# Tuning a minibinder against an Arsenicicoccus SRPBCC protein

The target is an SRPBCC family protein from Arsenicicoccus, or possibly one domain of it: MSEHRRTVTVHAPADVTFGYLRDPRHLPDFMPRMRRVEPHDDGTVTVTAVVTPDGTRELEVQGTAWLEVDQEARAMRWGSERHSYRGSLTVGGDVGGDVERATESTVEISLSTEHGDPATIDAGLDRALEAIAARIEALA

The starting minibinder has 63 residues: MRYKVNLKEGGEEVELTLEEVKTIYRQLKEIFEQTFPGHPFRSRAYYDLEKILEEEEERRRRR

Computed backbone of the complex, before any changes:
Amino acid sequence: MSEHRRTVTVHAPADVTFGYLRDPRHLPDFMPRMRRVEPHDDGTVTVTAVVTPDGTRELEVQGTAWLEVDQEARAMRWGSERHSYRGSLTVGGDVGGDVERATESTVEISLSTEHGDPATIDAGLDRALEAIAARIEALA
Amino acid sequence: MRYKVNLKEGGEEVELTLEEVKTIYRQLKEIFEQTFPGHPFRSRAYYDLEKILEEEEERRRRR
Repeated sequence: MSEHRRTVTVHAPADVTFGYLRDPRHLPDFMPRMRRVEPHDDGTVTVTAVVTPDGTRELEVQGTAWLEVDQEARAMRWGSERHSYRGSLTVGGDVGGDVERATESTVEISLSTEHGDPATIDAGLDRALEAIAARIEALA
Repeated sequence: MRYKVNLKEGGEEVELTLEEVKTIYRQLKEIFEQTFPGHPFRSRAYYDLEKILEEEEERRRRR
């Protein structure tokens, strides 16, 4: 089991940042190979990704996970009970009247997994956080 | 040699060569390494592919 924690600064208010991130239907906007996400009323999501086994043929792969959103804490948690994989995200920032703080927020992702190379996972999280920041800032 | 794999719950099996299994396992692993909140893509299919590759590696070591 390895633990990973990465952070990025987003030039947008915290409620804008979390409002975007809490909706898993946005994942295909910036996650490679992700075609669609289907949230369900029981707190689970189904995700469809696309793989190309021979460079031309497309196949869909589906997985499911639980997802919990805590709006007051600006926090999300997700995972699968069948697999040793879980993650969380928090959005911090903008609780004061400081002009510089009114336009910035932070996104912290924590990930716990039994698989994968730790340095590769950290680099991938950094790329994901950078993509998140870029996408949200383009919307603002 | 071909391997029969389910990529979606309730879906039909697909037949894959060993090279195709290696390819899509790598593609799914890349998704895990770019994991994003709200979507932990940890599918049964991923672990089934991993098991196929582990068993094939074991077999090759015994030759």

At the start, the binder's L7 and K8 lie along target strand residues L59 to Q62, and its first helix rests on target V51 and P53. The following loop and second helix meet a largely hydrophobic region around target L27, V47, W78 and Y85.

All structures and binding effects here come from computation, not measurement. Each trial mutates the best design so far, called the parent.

## 1. Q27Y/P40N

The binder's Q27 touches target R33 and V51 and hydrogen-bonds to T52, while P40 rests on target W78, G79 and Y85. Q27Y/P40N yields a binder predicted to grip far less firmly than the parent.

Tyrosine keeps only the V51 contact, and asparagine just grazes the target. Lost hydrogen bonds and lost packing could both contribute.

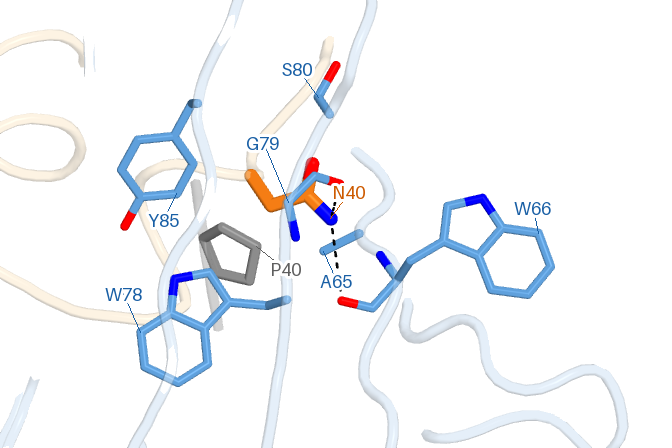
P40N near target W78, G79 and Y85, with the old side chain gray, the new one orange and target residues blue. The close-ups each come from a single predicted structure, whose polar contacts are dashed; the description keeps to bonds found in a majority of the models.

## 2. T23V/L28F/F41V/Y47E

Binder T23 touches target P53, L28 meets target V51 and V61, F41 meets target V47, and Y47 leans on target H83. Owing to these mutations, the modelled complex weakens.

V23 keeps its contact and F28 retains V61, but V41 and E47 largely let go. Losing their aromatic packing may matter, though neither change is isolated.

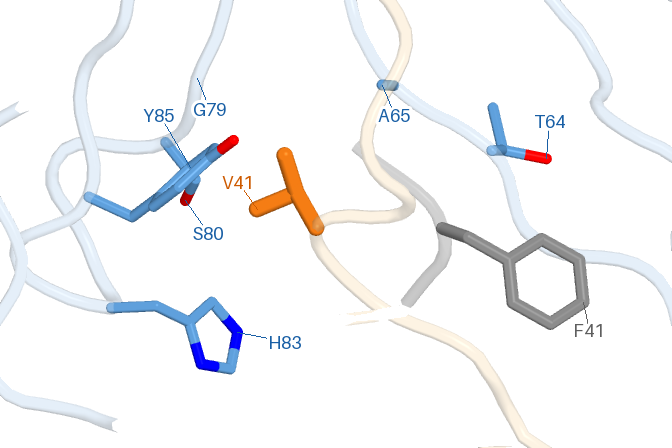
F41V near target T64, A65 and Y85, with the old binder overlaid on the new pose.

## 3. V14D/Q27Y

Binder V14 brushes target L59, and Q27 hydrogen-bonds to target T52. The predicted call on V14D/Q27Y: it greatly reduces binding.

The model cannot place this binder reliably, so its contacts are unknown. Q27Y has now appeared in both large losses, which makes it a suspect.

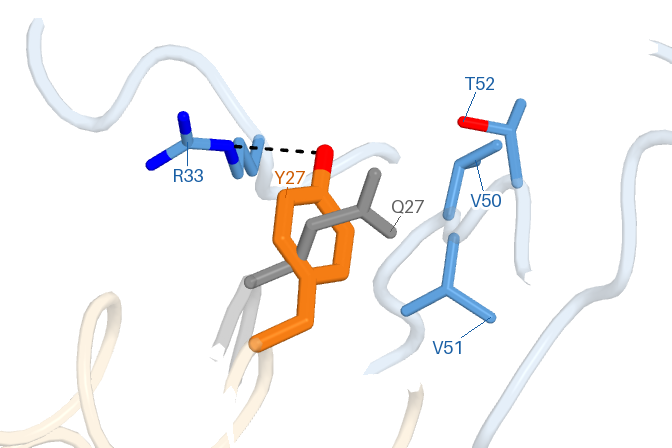
Q27Y beside target R33, V51 and T52.

## 4. E15H/L16Y/T23V/S43K

Binder E15 and L16 skim target R57, T23 touches target P53, and S43 lies loosely by target Q62. The binder with these mutations is predicted to underperform the parent badly.

Y16 gains target L59 and K43 gains target H83. However, binder L7 loses L59 and its backbone bond to Q62, suggesting that the mutations disturb the hold on that strand.

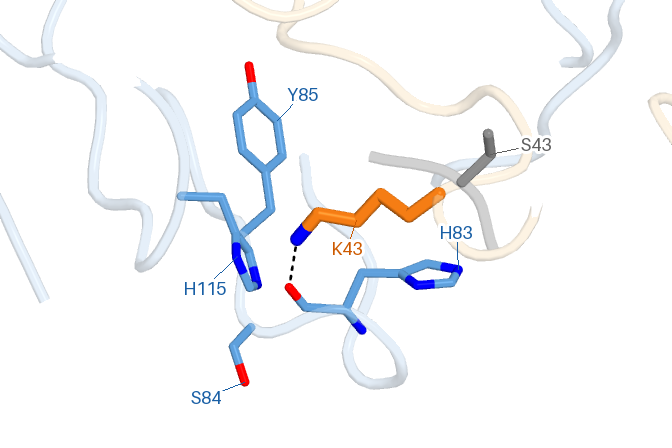
S43K near target H83, Y85 and H115, with the old binder overlaid on the new pose.

## 5. Q34R/R42N

Binder Q34 rests against target P32, while R42 hardly reaches target T64 and H83. Effect on affinity of Q34R/R42N: essentially none expected, so the parent stays.

N42 forms a backbone bond with T64, and nearby binder backbone bonds to target W78 and Y85. R34 approaches target R127, where repulsion may cancel those gains.

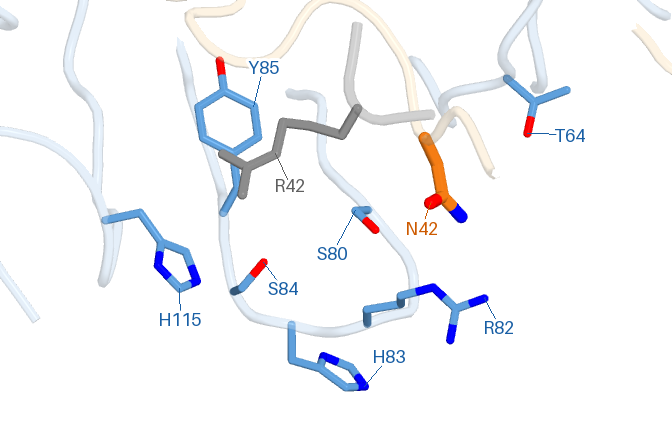
R42N among target T64, H83 and Y85.

## 6. L28M/F41K

Binder L28 contacts target V51 and V61, and F41 contacts target V47. Basically, L28M/F41K pushes predicted binding nowhere, and neither mutation is kept.

The binder shifts, M28 retains V61, and K41 finds no lasting partner. The ring at 41 seems dispensable, although a new backbone bond from binder E9 to target Q62 may compensate.

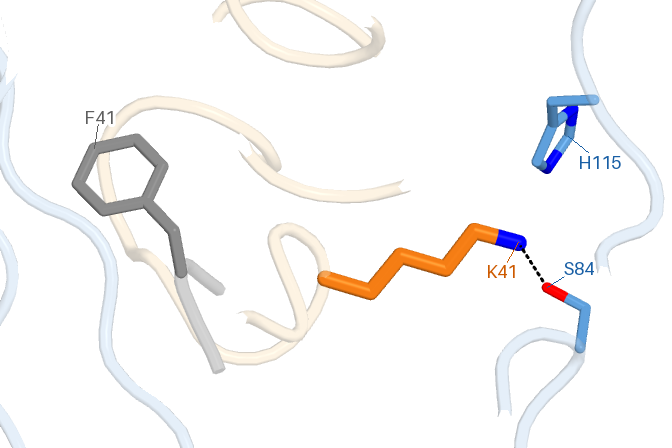
F41K with target S84 and H115, the old binder overlaid on the new pose.

## 7. T35D/H39F

Binder T35 hydrogen-bonds to target Y85 and touches L111, while H39 only brushes target M34 and V47. T35D/H39F yields a binder predicted to grip more firmly, and it becomes the parent.

D35 makes little contact, but F39 nestles among target L27, V45, V47, L67 and W78. Burying a nonpolar ring there is a plausible explanation, though the two mutations are not tested apart.

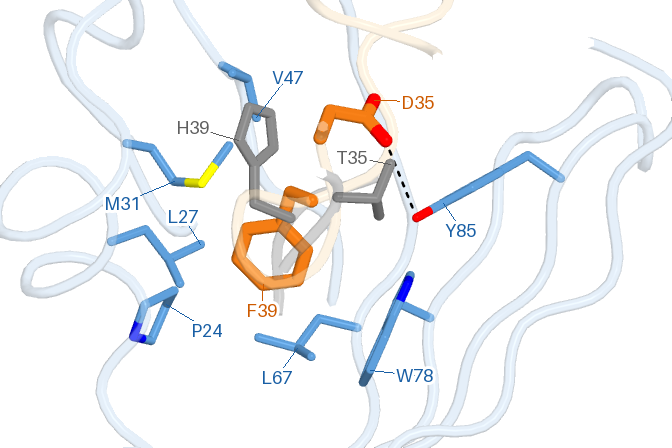
H39F and T35D with target L27, V47, L67, W78 and Y85.

## 8. L28I/R42M

Binder L28 sits against target V61, and R42 skims target T64 and H115. With L28I/R42M, the modelled complex holds about as before, so the parent stays.

M42 settles against target Y85 and H115, while I28 loses leucine's contact with target V51. The trade may simply be even.

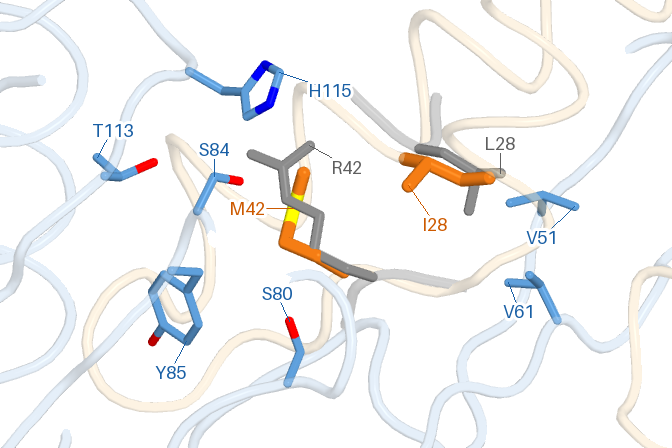
R42M and L28I with target V51, V61, Y85 and H115.

## 9. L7A/E15I/E20Q/L28M

Binder L7 touches target L59 and V61 and pairs with Q62's backbone. E15 grazes target R57, E20 forms a salt bridge with it, and L28 meets target V51 and V61. The predicted call on these mutations: reduced binding.

A7 keeps only L59, Q20 trades the salt bridge for a hydrogen bond, and M28 loses V51. Several small losses probably add up.

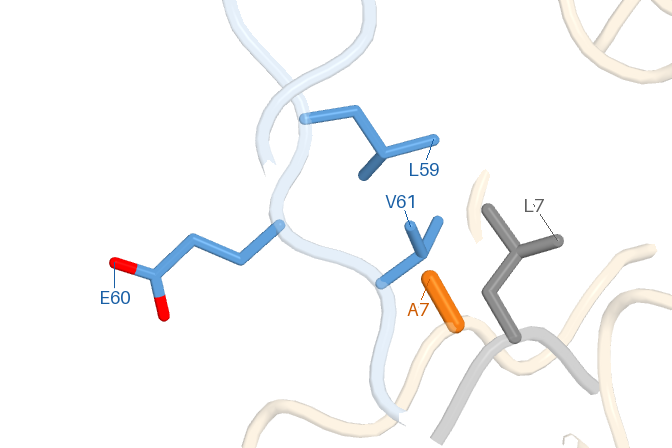
L7A beside target L59, E60 and V61.

## 10. L7I/Q34E/F39H/P40I

Binder L7 lies on target L59 and V61, Q34 brushes target R127, and F39 and P40 both contact target W78. The binder with L7I/Q34E/F39H/P40I is expected to underperform the parent.

I7 and H39 are left with only backbone bonds. Their lost packing apparently outweighs E34's salt bridge to target R33 and I40's contacts with target V45 and V47.

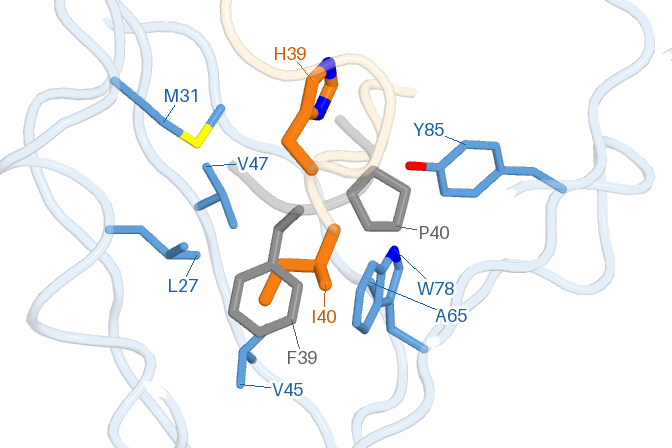
F39H and P40I among target V45, V47, W78 and Y85.

## 11. E15D/I24V/L28M/F36L

Binder E15 skims target R57, I24 and L28 touch target V51, and F36 presses against target I109 and L125. Predicted effect of these mutations on affinity: detrimental.

V24 keeps its partners and D15 gains a backbone bond to R57, but M28 loses V51 and L36 hardly engages. Leucine may be too small to replace the ring, though it is not tested alone.

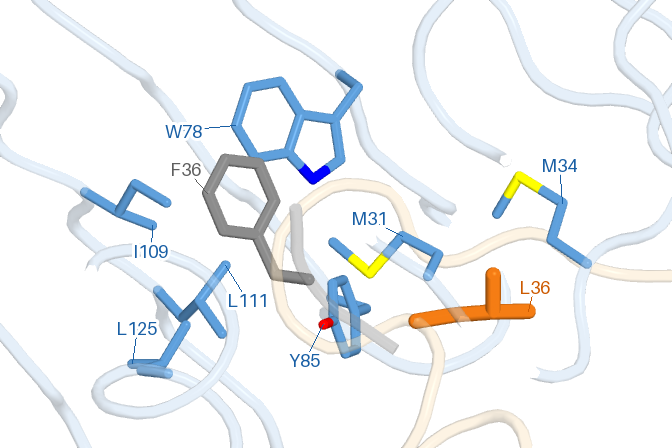
F36L near target M31, Y85, I109 and L125.

## 12. K8P/P37D

Binder K8 forms a salt bridge with target E60, and P37 touches target F30 and I132. Basically, K8P/P37D pushes predicted binding downward.

The salt bridge disappears, as does binder L7's backbone bond to target Q62. D37 gains a backbone bond to target Y85 but lies against target L125. Proline may distort the loop, and a charge probably fits that greasy spot poorly.

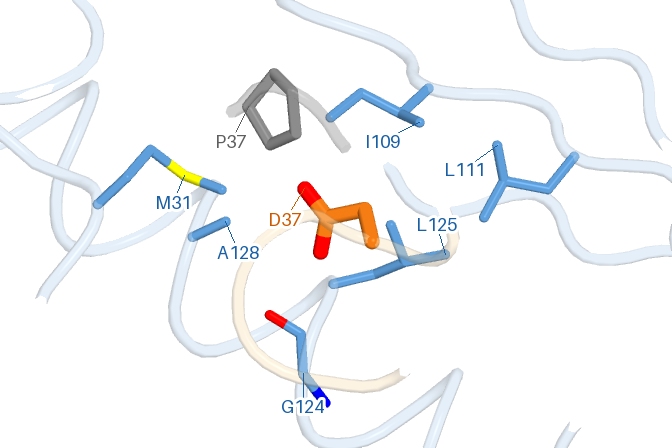
P37D near target M31, L111 and L125, with the old binder overlaid on the new pose.

## 13. K8H/I24Y/Q27I/Q34Y

Binder K8 pairs with target E60, I24 covers target V51 and P53, Q27 bonds to target T52, and Q34 grazes target R127. These mutations yield a binder predicted to grip much less firmly.

No trustworthy structure emerges to explain why. Isoleucine cannot reproduce glutamine's side-chain hydrogen bonds, which is one possible cost.

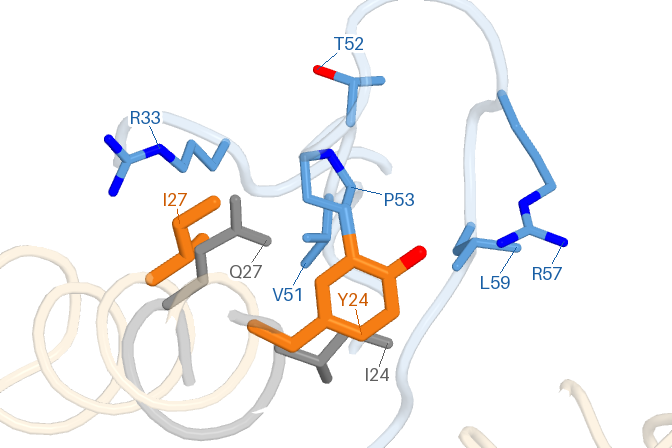
Q27I and I24Y with target V51, T52 and P53.

## 14. P37M/F39H

Binder P37 touches target F30 and I132, while F39 occupies the patch around target L27 and W78. Owing to P37M/F39H, the modelled complex strengthens, and this design becomes the parent.

M37 now contacts L27 and W78, and H39 lies against target W78, G79 and Y85. Methionine seems to take over part of phenylalanine's job, which could explain why F39H fares differently than in trial 10.

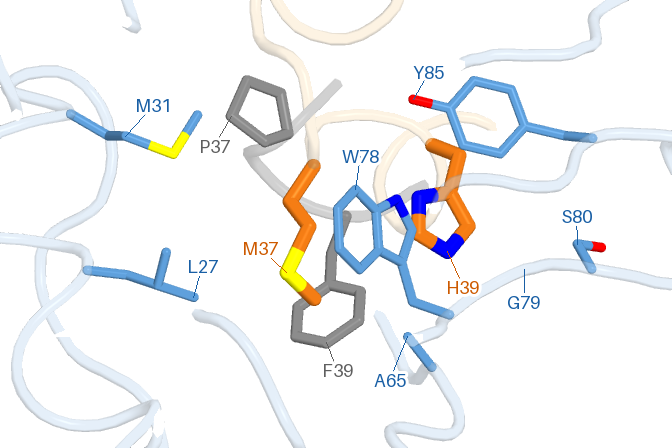
F39H and P37M near target L27, W78 and Y85, with the old binder overlaid on the new pose.

## 15. L7I/K8S/E20W/I24L

Binder L7 touches target L59 and V61, and I24 touches target V51 and P53. K8 and E20 form salt bridges with target E60 and R57, respectively. The predicted call on these mutations: sharply reduced binding.

Both bridges vanish, I7 loses V61, and L24 loses P53. W20 lies across target P53, D54 and R57, but that packing seems a poor substitute.

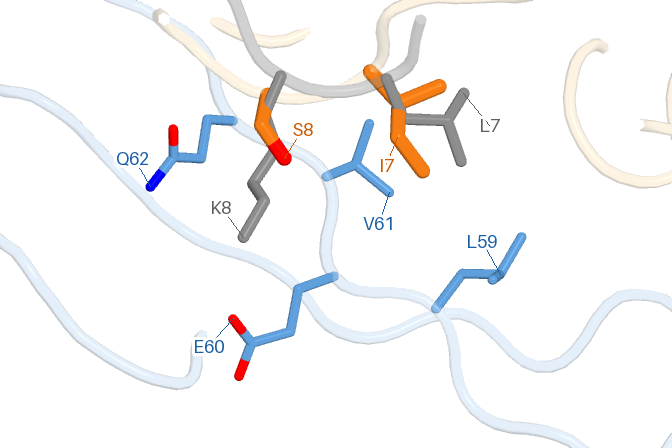
L7I and K8S along target L59, E60, V61 and Q62.

## 16. Q34E/H39F/F41A/R42L

Binder Q34 hydrogen-bonds to target R33 and R127, and H39 touches target W78 and Y85. F41 spreads over target V47, A49 and V61, while R42 meets target H83 and H115. The binder with Q34E/H39F/F41A/R42L is predicted to outbind the parent and replaces it.

E34 forms salt bridges with both target arginines. F39 contacts H83, Y85 and H115, A41 keeps V47, and L42 takes over V61. Binder E9 also gains bonds to target Q62 and T64. Charge matching and repacking probably share the credit.

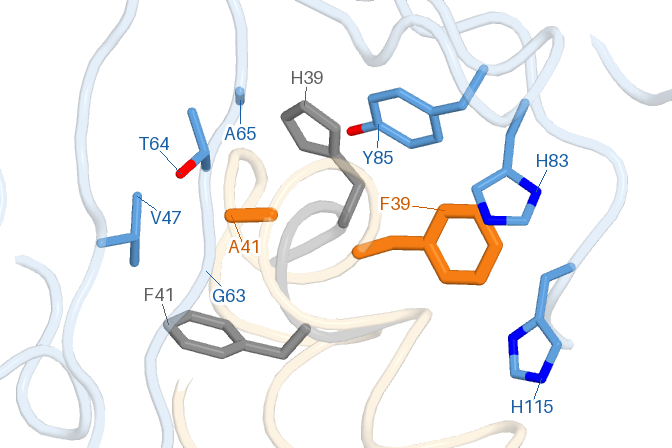
F41A and H39F near target V47, H83, Y85 and H115, with the old binder overlaid on the new pose.

## What this target wants

The best design comes from trial 16 and carries Q34E/T35D/P37M/H39F/F41A/R42L: MRYKVNLKEGGEEVELTLEEVKTIYRQLKEIFEEDFMGFPALSRAYYDLEKILEEEEERRRRR

It is predicted to bind far better than the start, with a confidently modelled interface.

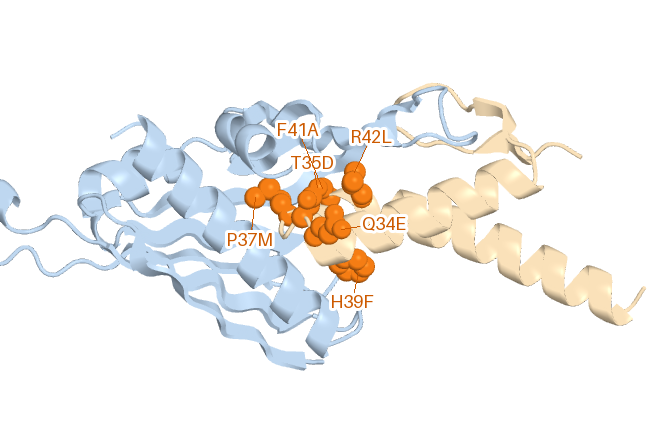
The final complex, with the target pale blue, the binder pale orange and side chains that differ from the start as orange spheres.

The predictions favor a hydrophobic center, with binder F36 and M37 against target L27 and W78, and F39 and P40 against target Y85. These positions seem to work as a group, since the better residue at 39 depends on its neighbors. Position 41 can be small, at least beside L42.

Around that center, they favor complementary charges: binder K8 with target E60, E20 with target R57, E30 with target R33, and E34 with target R33 and R127. They also favor keeping binder L7 and I24 for nonpolar packing, Q27 for hydrogen bonds to target T52, and the backbone pairing with target Q62.

They disfavor disturbing those anchors. Every design that mutates binder position 7, 8, 20, 24 or 27 loses predicted binding, even with conservative swaps, as do those with a smaller residue at 36 or an acid at 37. Because the mutations always come in groups, these are warnings about patterns, and no single substitution is proven responsible.